Mutating a minibinder against a bacterial GAF domain protein

The target was a GAF domain-containing protein from Burkholderiaceae, and the sequence used may represent just one of its domains.

Target sequence: MTNDDKPAAGDSQQQAEALQALAGYLERSLDRACSVIMMRHTADVCTVYLGDPESPRAELKQIGAISIPLANEMLASTSSGANLLQIGDQHYRFSRIFGQVDGVAAVVFAAL

Starting binder, a helical miniprotein of 69 residues: SRDERYREAVEPYRERILEHYLRSRGRRLGEFSEEEARRILREMPVDRILFDLAGELPEIYEEVRRRAQ

Folding the sequences together gives this model.
């Protein structure tokens, strides 16, 4: 793997960016003893919340918005159900589940 | 299982699902054999399929959800 795959390279850089974003969200969810909730409101953007997926949306804390390509890369880089991944120097153990919050489709990443 | 019900419910729409997925990757469904296309769909997780449908094809998403109940 040579220099021509440097930061401008396509999928590998996007994968690294997606996993780093997910790791950051998971760290914050561990700090608050809750889940990362990625909601698809529109065709163009996903919003990311921290909270309990069984709670109404008004009780969730929005912590970001991410592009659809980045969200797709998070899904491409993780598995449905149980995950154990090394991201950087850390290992992350979490579940990924599809659900809904107030009728809006959501993917929930819950640290194990 | 719930995943099996969703897999059955999406089957009538598999070509649309695959076309959307492959187009986002710069490919077309016609580039693949039927066996390859079925493998691609089977390797897509159910939650990825539903997430894509909810955003891109919401009418199909609602029908799939109803059928999988």
């Amino acid at each position: 793997m040579t220099n021509d795959d440097k930061p401008a390279a396509g999928d590998s850089q996007q994968q690294a960016e997606a996993l780093q974003a997910l790791a950051g969200y998971l760290e914050r969810s561990l700090d608050r003893a809750c889940s990362v909730i990625m909601m698809r409101h529109t065709a163009d953007v996903c919003t990311v919340y921290l909270g309990d997926p069984e709670s109404p949306r008004a009780e969730l804390k929005q912590i970001g918005a991410i592009s659809i390509p980045l969200a797709n890369e998070m899904l491409a880089s993780t598995s449905s159900g149980a995950n154990l991944l090394q991201i950087g120097d850390q290992h992350y153990r979490f579940s990924r589940i599809f659900g809904q919050v107030d009728g809006v489709a959501a993917v929930v990443f819950a640290a194990l | 299982s719930r995943d099996e019900r969703y897999r059955e419910a999406v089957e009538p729409y598999r070509e649309r699902i695959l076309e959307h997925y492959l187009r986002s990757r710069g490919r077309r469904l016609g580039e693949f054999s039927e066996e390859e296309a079925r493998r691609i769909l089977r390797e897509m997780p159910v939650d990825r399929i539903l997430f894509d449908l909810a955003g891109e094809l919401p009418e199909i998403y609602e029908e799939v959800r109803r059928r999988a109940q």

The site on the target combined strands bearing Met38, Arg40, Cys46, Arg96, Phe98, Gln100, Ala105 and Val107, a helical stretch from Ile68 to Ala76, and the loop residues Thr42, Ala43 and Ser80. All structures and mutation effects came from computed predictions of the interface, not from measurements. Each mutant was compared with its parent, the best design up to that point, and every mutation was in the binder.

Glu8Arg/Asp52Ser scored above the starting design and became the parent. The starting binder could not be placed reliably on the target, so there were no earlier contacts to compare. In the mutant, Arg8 in helix 1 had no consistent partner, and Ser52 in helix 4 only grazed the target's Arg40. These sparse contacts did not explain the gain, and neither mutation could be credited alone.

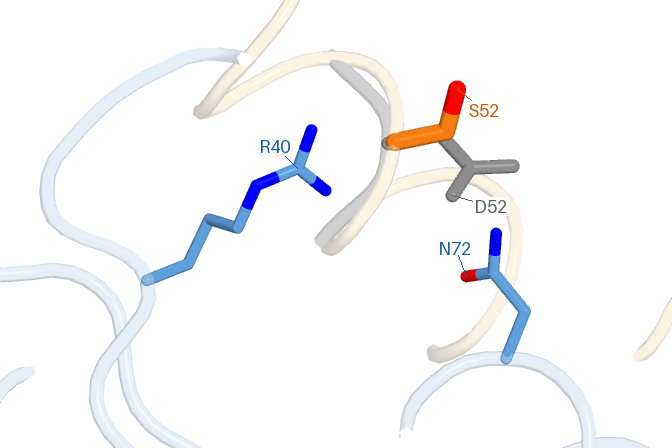
Asp52Ser near target Arg40 and Asn72, with the old side chain in gray, the new one in orange and target residues in blue. Here and below, any dashes link polar atoms that lie close in one sampled model; some don't hold up in repeat predictions, and the text doesn't count them.

Asp47Asn/Ser52Trp scored far below the parent. Asp47, in helix 4, had formed a salt bridge with target Arg96 and rested against target Phe98, whereas the mutant had no dependable placement. Asparagine lacks the charge for that bridge, and tryptophan may have been too large for the space beside target Arg40. Either change could have been responsible.

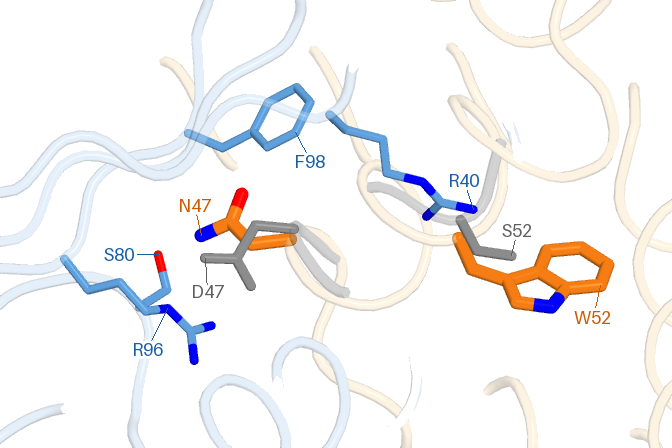
Asp47Asn/Ser52Trp laid onto the parent's pose, with target Arg40, Ser80, Arg96 and Phe98.

Arg2Gln/Arg48His scored about level with the parent and was not kept. In helix 1, Gln2 gave up the hydrogen bond that Arg2 had made to the backbone of target Phe98. In helix 4, His48 lay against target Leu75, as Arg48 had. Neither arginine appeared essential in this parent, although opposing effects could have cancelled.

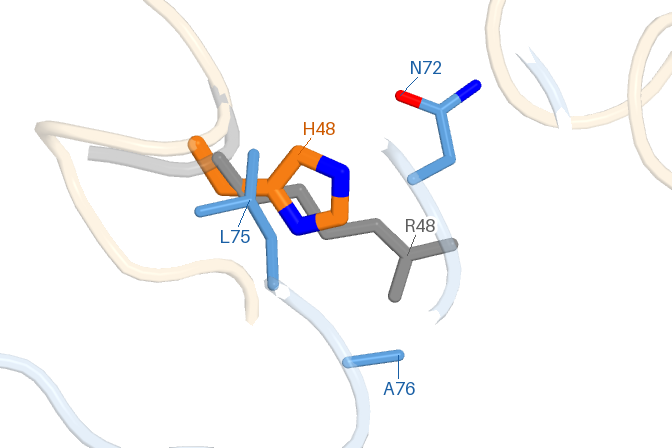
Arg48His beside target Asn72, Leu75 and Ala76.

With Leu50Glu/Phe51Asp, the design scored far below the parent. Both positions lay in helix 4. Leu50 had leaned on target Phe98, while Phe51 had nestled among target Met38, Arg40, Cys46, Ala71, Leu75, Phe98 and Val107, its backbone hydrogen-bonded to Arg40. The mutant no longer settled convincingly on the site, probably because stripping water from carboxylates to bury them against a largely nonpolar surface is costly.

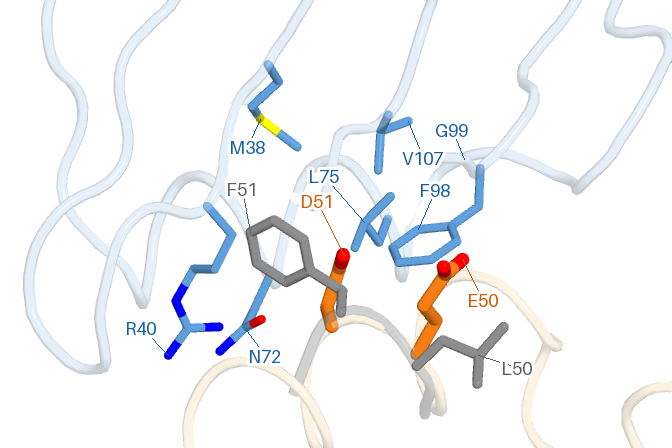
Leu50Glu/Phe51Asp laid onto the parent's pose, with target residues including Met38, Arg40, Leu75, Phe98 and Val107.

Tyr61Leu/Arg65His, in helix 5, scored below the parent. Tyr61 had covered target Phe98 and Ala105, and Arg65 had lain along target Gln100 and hydrogen-bonded to it. The mutant's position was uncertain. The shorter replacements may have failed to reach the strands, though their separate effects were unknown.

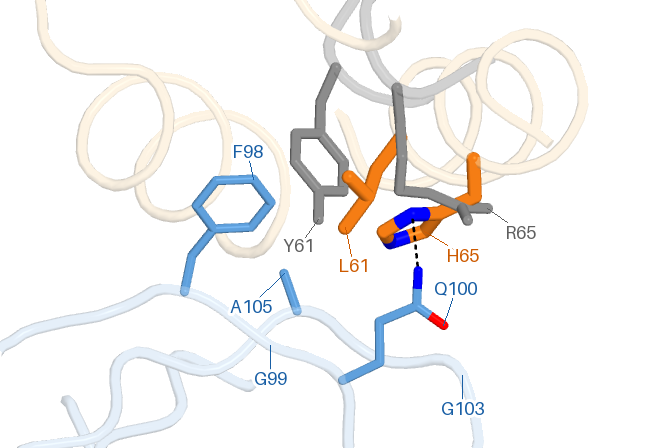
Tyr61Leu/Arg65His near target Phe98, Gln100 and Ala105.

Arg67Glu, also in helix 5, scored below the parent. Arg67 had made no lasting contact with the target, yet reversing its charge left the binder without a reliable placement. The contacts offered no explanation, although a change in overall charge or helix stability was possible.

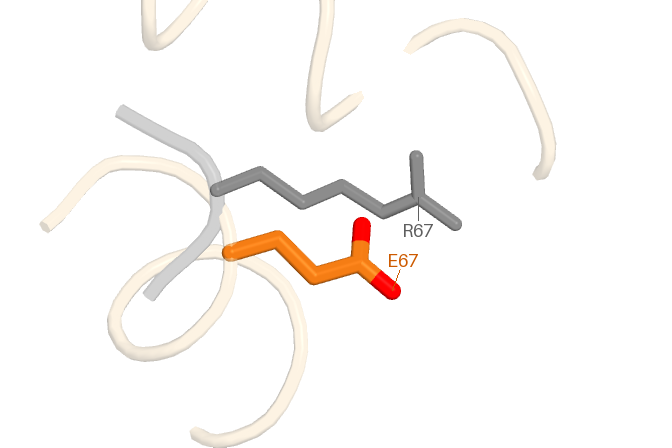
Arg67Glu, with no target residue close enough to draw.

The Phe51Gln/Arg65Leu mutant scored below the parent. It removed both the ring that had filled the target's nonpolar pocket and the side chain that had hydrogen-bonded to target Gln100, and no trustworthy arrangement emerged. Polar glutamine was plausibly a poor match for the pocket, but Leu65 may have shared the blame.

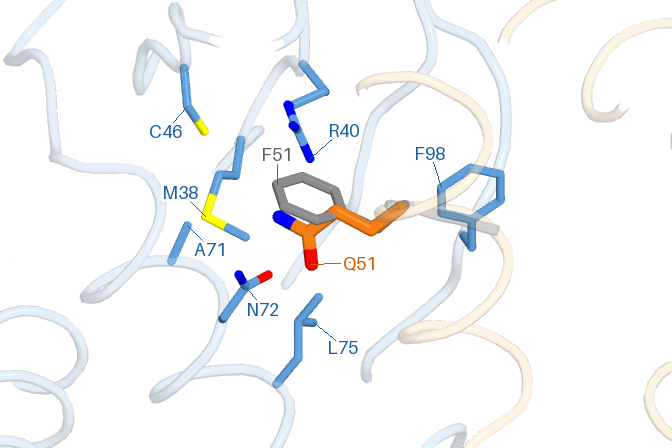
Phe51Gln laid onto the parent's pose, with target residues including Met38, Cys46, Leu75 and Phe98.

On its own, Asp47Lys scored far below the parent. It put a positive charge where aspartate had paired with target Arg96 and touched target Phe98, and the complex became poorly defined. Together with the earlier mutant containing Asn47, this suggested that a negative charge opposite Arg96 helped to locate the binder.

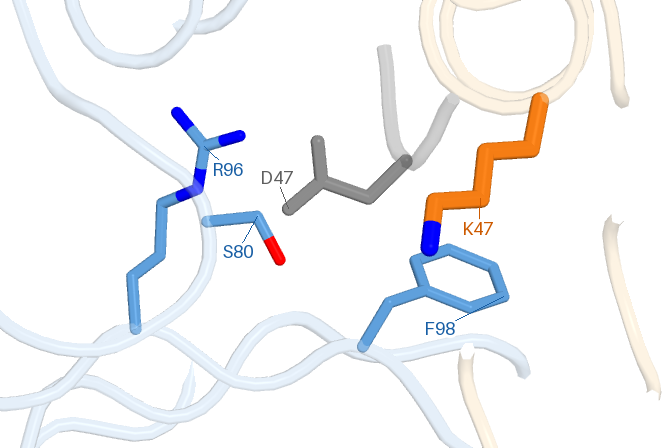
Asp47Lys laid onto the parent's pose, with target Ser80, Arg96 and Phe98.

Arg48Ser/Ser52Thr scored far above the parent, and both mutations were carried forward. Where Arg48 had rested on target Leu75, Ser48 hydrogen-bonded to target Asn72. Thr52, like the serine before it, only brushed target Arg40. The binder also shifted, bringing its Tyr21, Pro45 and Asp47 against target Asn72, Ala76 and Leu75, respectively. Its Arg2 lost the hydrogen bond to target Phe98, and its Phe51 lost touch with target Ala71 and Leu75. A smaller residue at 48 may have let the binder sit better against the target's helix, but this mutant did not separate the two changes.

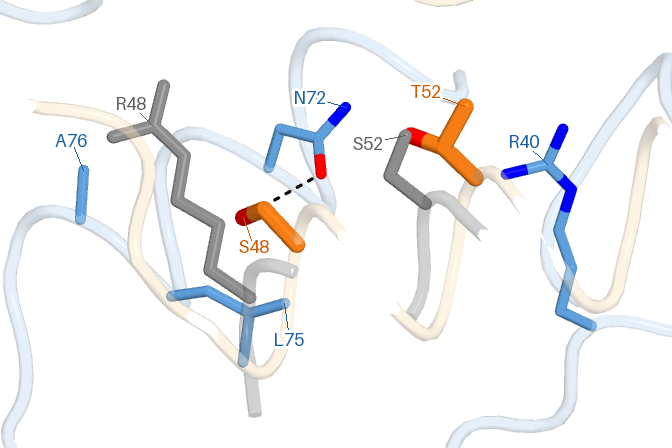
Arg48Ser/Ser52Thr with target Arg40, Asn72, Leu75 and Ala76.

Gly55Glu, in helix 4, scored far below the new parent. Glycine had just skimmed target Arg40, Thr42 and Ala43, whereas glutamate pressed on the first two and hydrogen-bonded to the backbone of Ala43. Binder Pro45 also reached target Leu75. However, the binder lost the backbone hydrogen bond from its Phe51 to target Arg40, and its Tyr21 and Glu56 left target Asn72 and Ala43. The added side chain probably made its contacts at the expense of the surrounding fit.

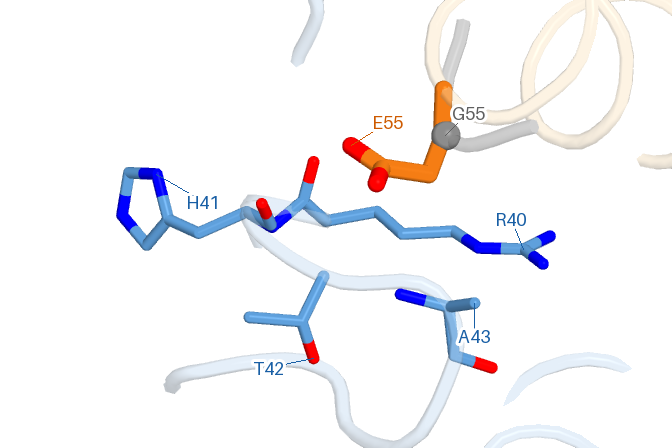
Gly55Glu beside target Arg40, His41, Thr42 and Ala43.

Tyr21Phe, in helix 2, scored below the parent. Tyrosine had lain against target Asn72, but phenylalanine found no regular partner. The binder moved, losing among other contacts the hydrogen bond from its Ser48 to Asn72, while its Phe51 regained target Leu75. Since only a hydroxyl had been removed, that polar tip seemed to suit the surroundings of Asn72.

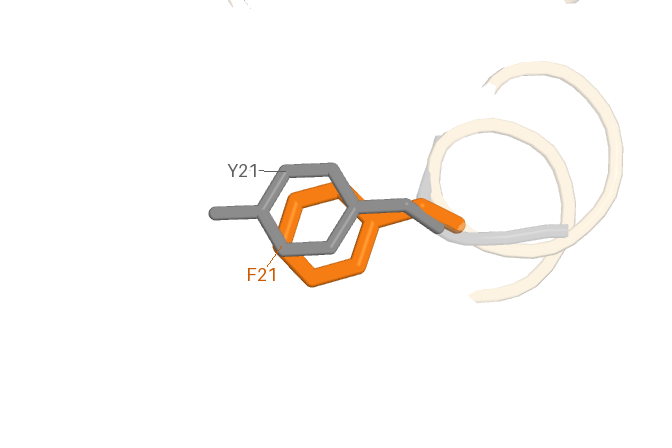
Tyr21Phe, with the parent laid onto the mutant's pose and no target residue close enough to draw.

The Arg2Val mutant scored far below the parent. Arg2 had only a glancing contact with target Phe98, and Val2 had none that persisted. Elsewhere, binder Ser24 and Arg65 gained hydrogen bonds to target Asn72 and Gln100, while the losses included binder Pro45 on target Ala76 and the bond from binder Ser48 to Asn72. This exchange did not readily explain so large a drop. Glutamine had been tolerated here in an earlier double mutant, so valine's poor fit to helices, or the different parent, may have mattered.

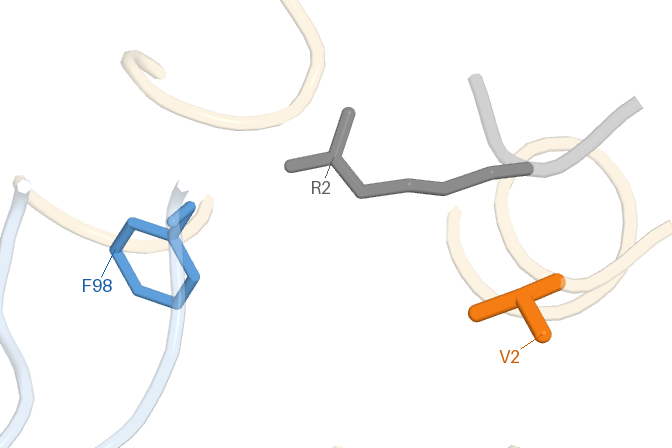
Arg2Val near target Phe98.

Pro45Ser scored above the parent and replaced it. In the loop before helix 4, proline had sat against target Ala76, whereas serine lightly touched target Arg96. The binder shifted, and its Ser24 took over from Ser48 in hydrogen-bonding to target Asn72. Binder Arg25 reached Ala8 and Ala9 near the target's N terminus, while binder Asp47 and Phe51 left target Leu75 and Ala106. Because serine itself contacted so little, the benefit may have come from freeing the backbone of proline's constraint.

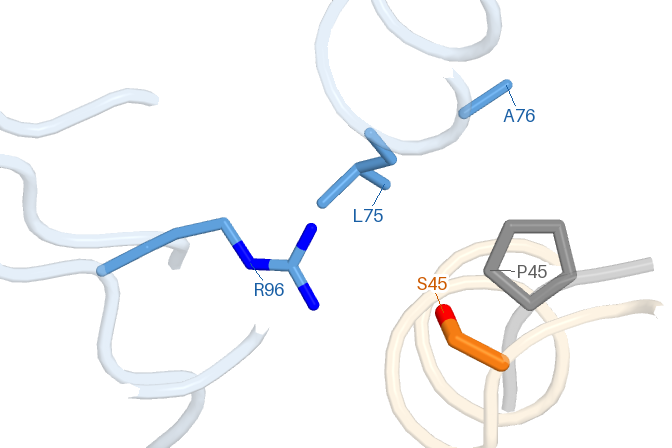
Pro45Ser with target Leu75, Ala76 and Arg96.

The reversion Ser48Arg scored far below this parent. Serine had scarcely met target Leu75, while arginine lay across both Leu75 and Ala76. In exchange, binder Tyr21 and Ser24 lost target Asn72, and binder Arg25 lost its hydrogen bond to target Ala8. This mutant isolated position 48 and supported the idea that bulk there held helix 2 away from the target.

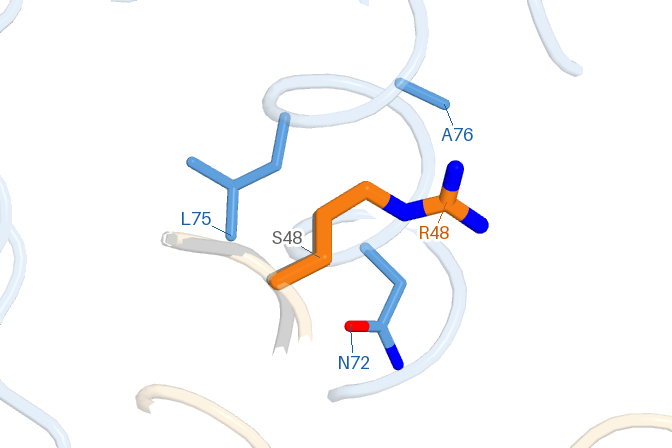
Ser48Arg beside target Asn72, Leu75 and Ala76.

Glu56His/Arg65Phe scored far below the parent. In helix 4, His56 kept the contact with target Ala43 but replaced glutamate's salt bridge to target Arg40 with a hydrogen bond. Phe65 rested on target Gln100 as arginine had, and binder Arg27 and Phe32 lost target Pro7. Losing the charge pair was a plausible cause, although the effect of Phe65 could not be separated.

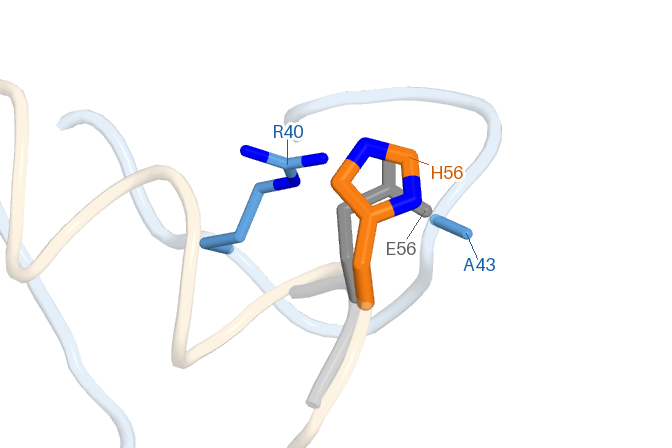
Glu56His with target Arg40 and Ala43.

With Arg27Leu/Phe51Met, the design scored below the parent. Arg27, in a loop, had touched target Pro7 and hydrogen-bonded to its backbone. Leucine kept neither contact, and binder Arg25 and Phe32 also let go of that segment. Met51 retained the backbone hydrogen bond to target Arg40 and touched Arg40, Phe98, Ala105 and Val107, but no longer Met38, Cys46, Ala71 or Leu75. Flexible, nonpolar methionine seemed a partial substitute for the ring, though either mutation could have caused the decline.

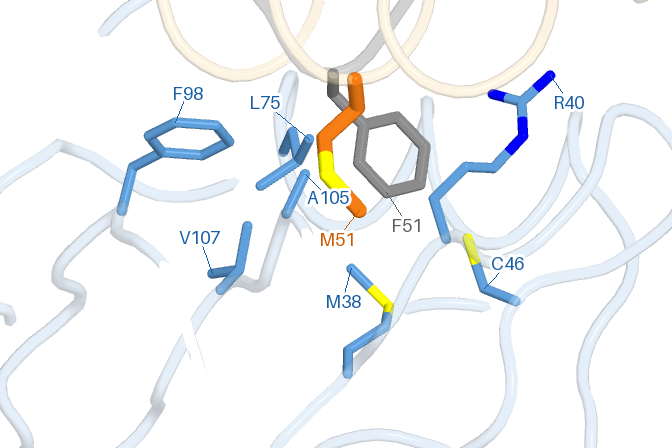
Phe51Met among target Met38, Arg40, Cys46, Leu75, Phe98, Ala105 and Val107.

Phe51Glu scored far below the parent. Without the ring that had spanned the pocket between the target's strands and helix, the binder could not be placed with confidence. This single mutation gave the clearest sign that position 51 needed a nonpolar side chain, even with the positive charge of target Arg40 nearby.

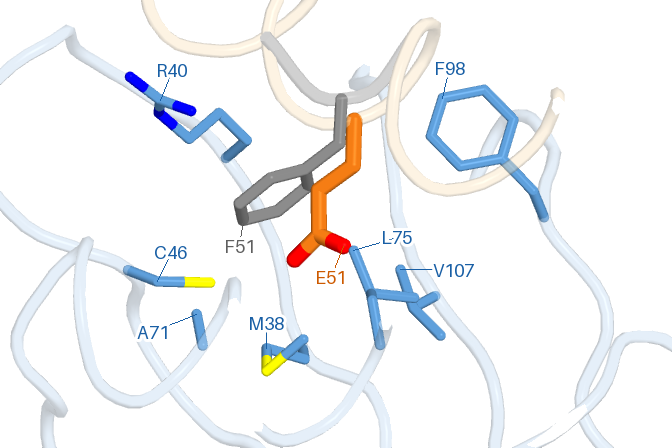
Phe51Glu laid onto the parent's pose, with target residues including Met38, Arg40, Leu75, Phe98 and Val107.

Leu41Phe, in helix 3, scored above the parent and was kept. Neither side chain had a sustained contact with the target, and the binder lost the hydrogen bond from its Arg25 to target Ala8 and the contact of its Phe32 with target Pro7. The contacts therefore did not explain the improvement, which may have reflected packing within the binder.

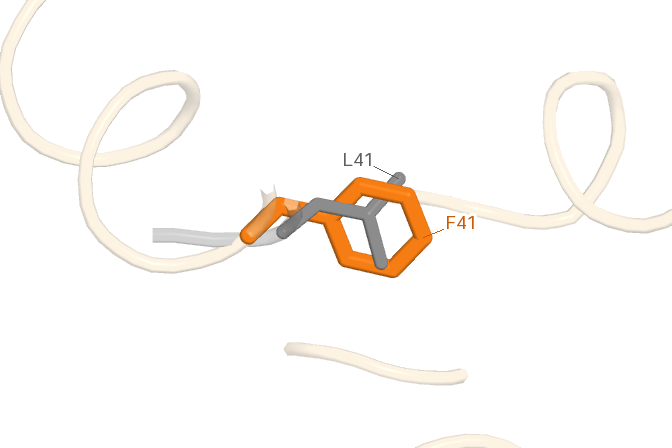
Leu41Phe, with no target residue near enough to draw.

That mutant was the best design overall. Carrying Glu8Arg/Leu41Phe/Pro45Ser/Arg48Ser/Asp52Thr, it scored far above the starting binder and had a confidently predicted interface.

Final sequence: SRDERYRRAVEPYRERILEHYLRSRGRRLGEFSEEEARRIFREMSVDSILFTLAGELPEIYEEVRRRAQ

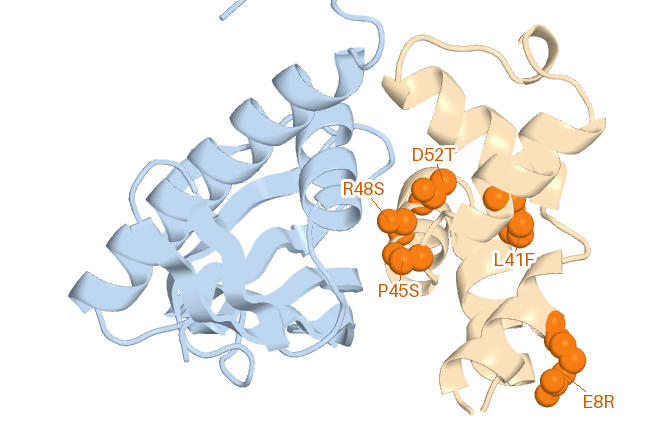
The whole final complex, with the target in pale blue, the binder in pale orange and side chains that differ from the start as orange spheres.

Against this target, the predictions favored an interface centered on binder helix 4. Its core was an aromatic Phe51 in the pocket lined by target Met38, Cys46, Leu75, Phe98 and Val107, with binder Leu50 and Tyr61 adding nonpolar cover for Phe98. Acidic residues flanked that core, Asp47 pairing with target Arg96 and Glu56 with target Arg40. Around the edge, binder Tyr21 and Ser24 offered polar groups near target Asn72, binder Arg25 paired with target Glu73, and binder Tyr61 and Arg65 met target Gln100. The evidence for binder positions 50, 56, 61 and 65 came from double mutants, and that for 24 and 25 from modelled contacts alone.

The predictions also favored small binder residues where the chains came close: serine at 48, serine over proline at 45, and glycine at 55, whose backbone finally hydrogen-bonded to that of target Ala43. Phe41, Arg2 and Arg67 were preferred to leucine, valine and glutamate, respectively, for reasons the contacts left open. The changes to avoid were polar or charged side chains at 51, loss of the flanking acids, and long side chains at 48 or 55, which added local contacts while costing others across the interface.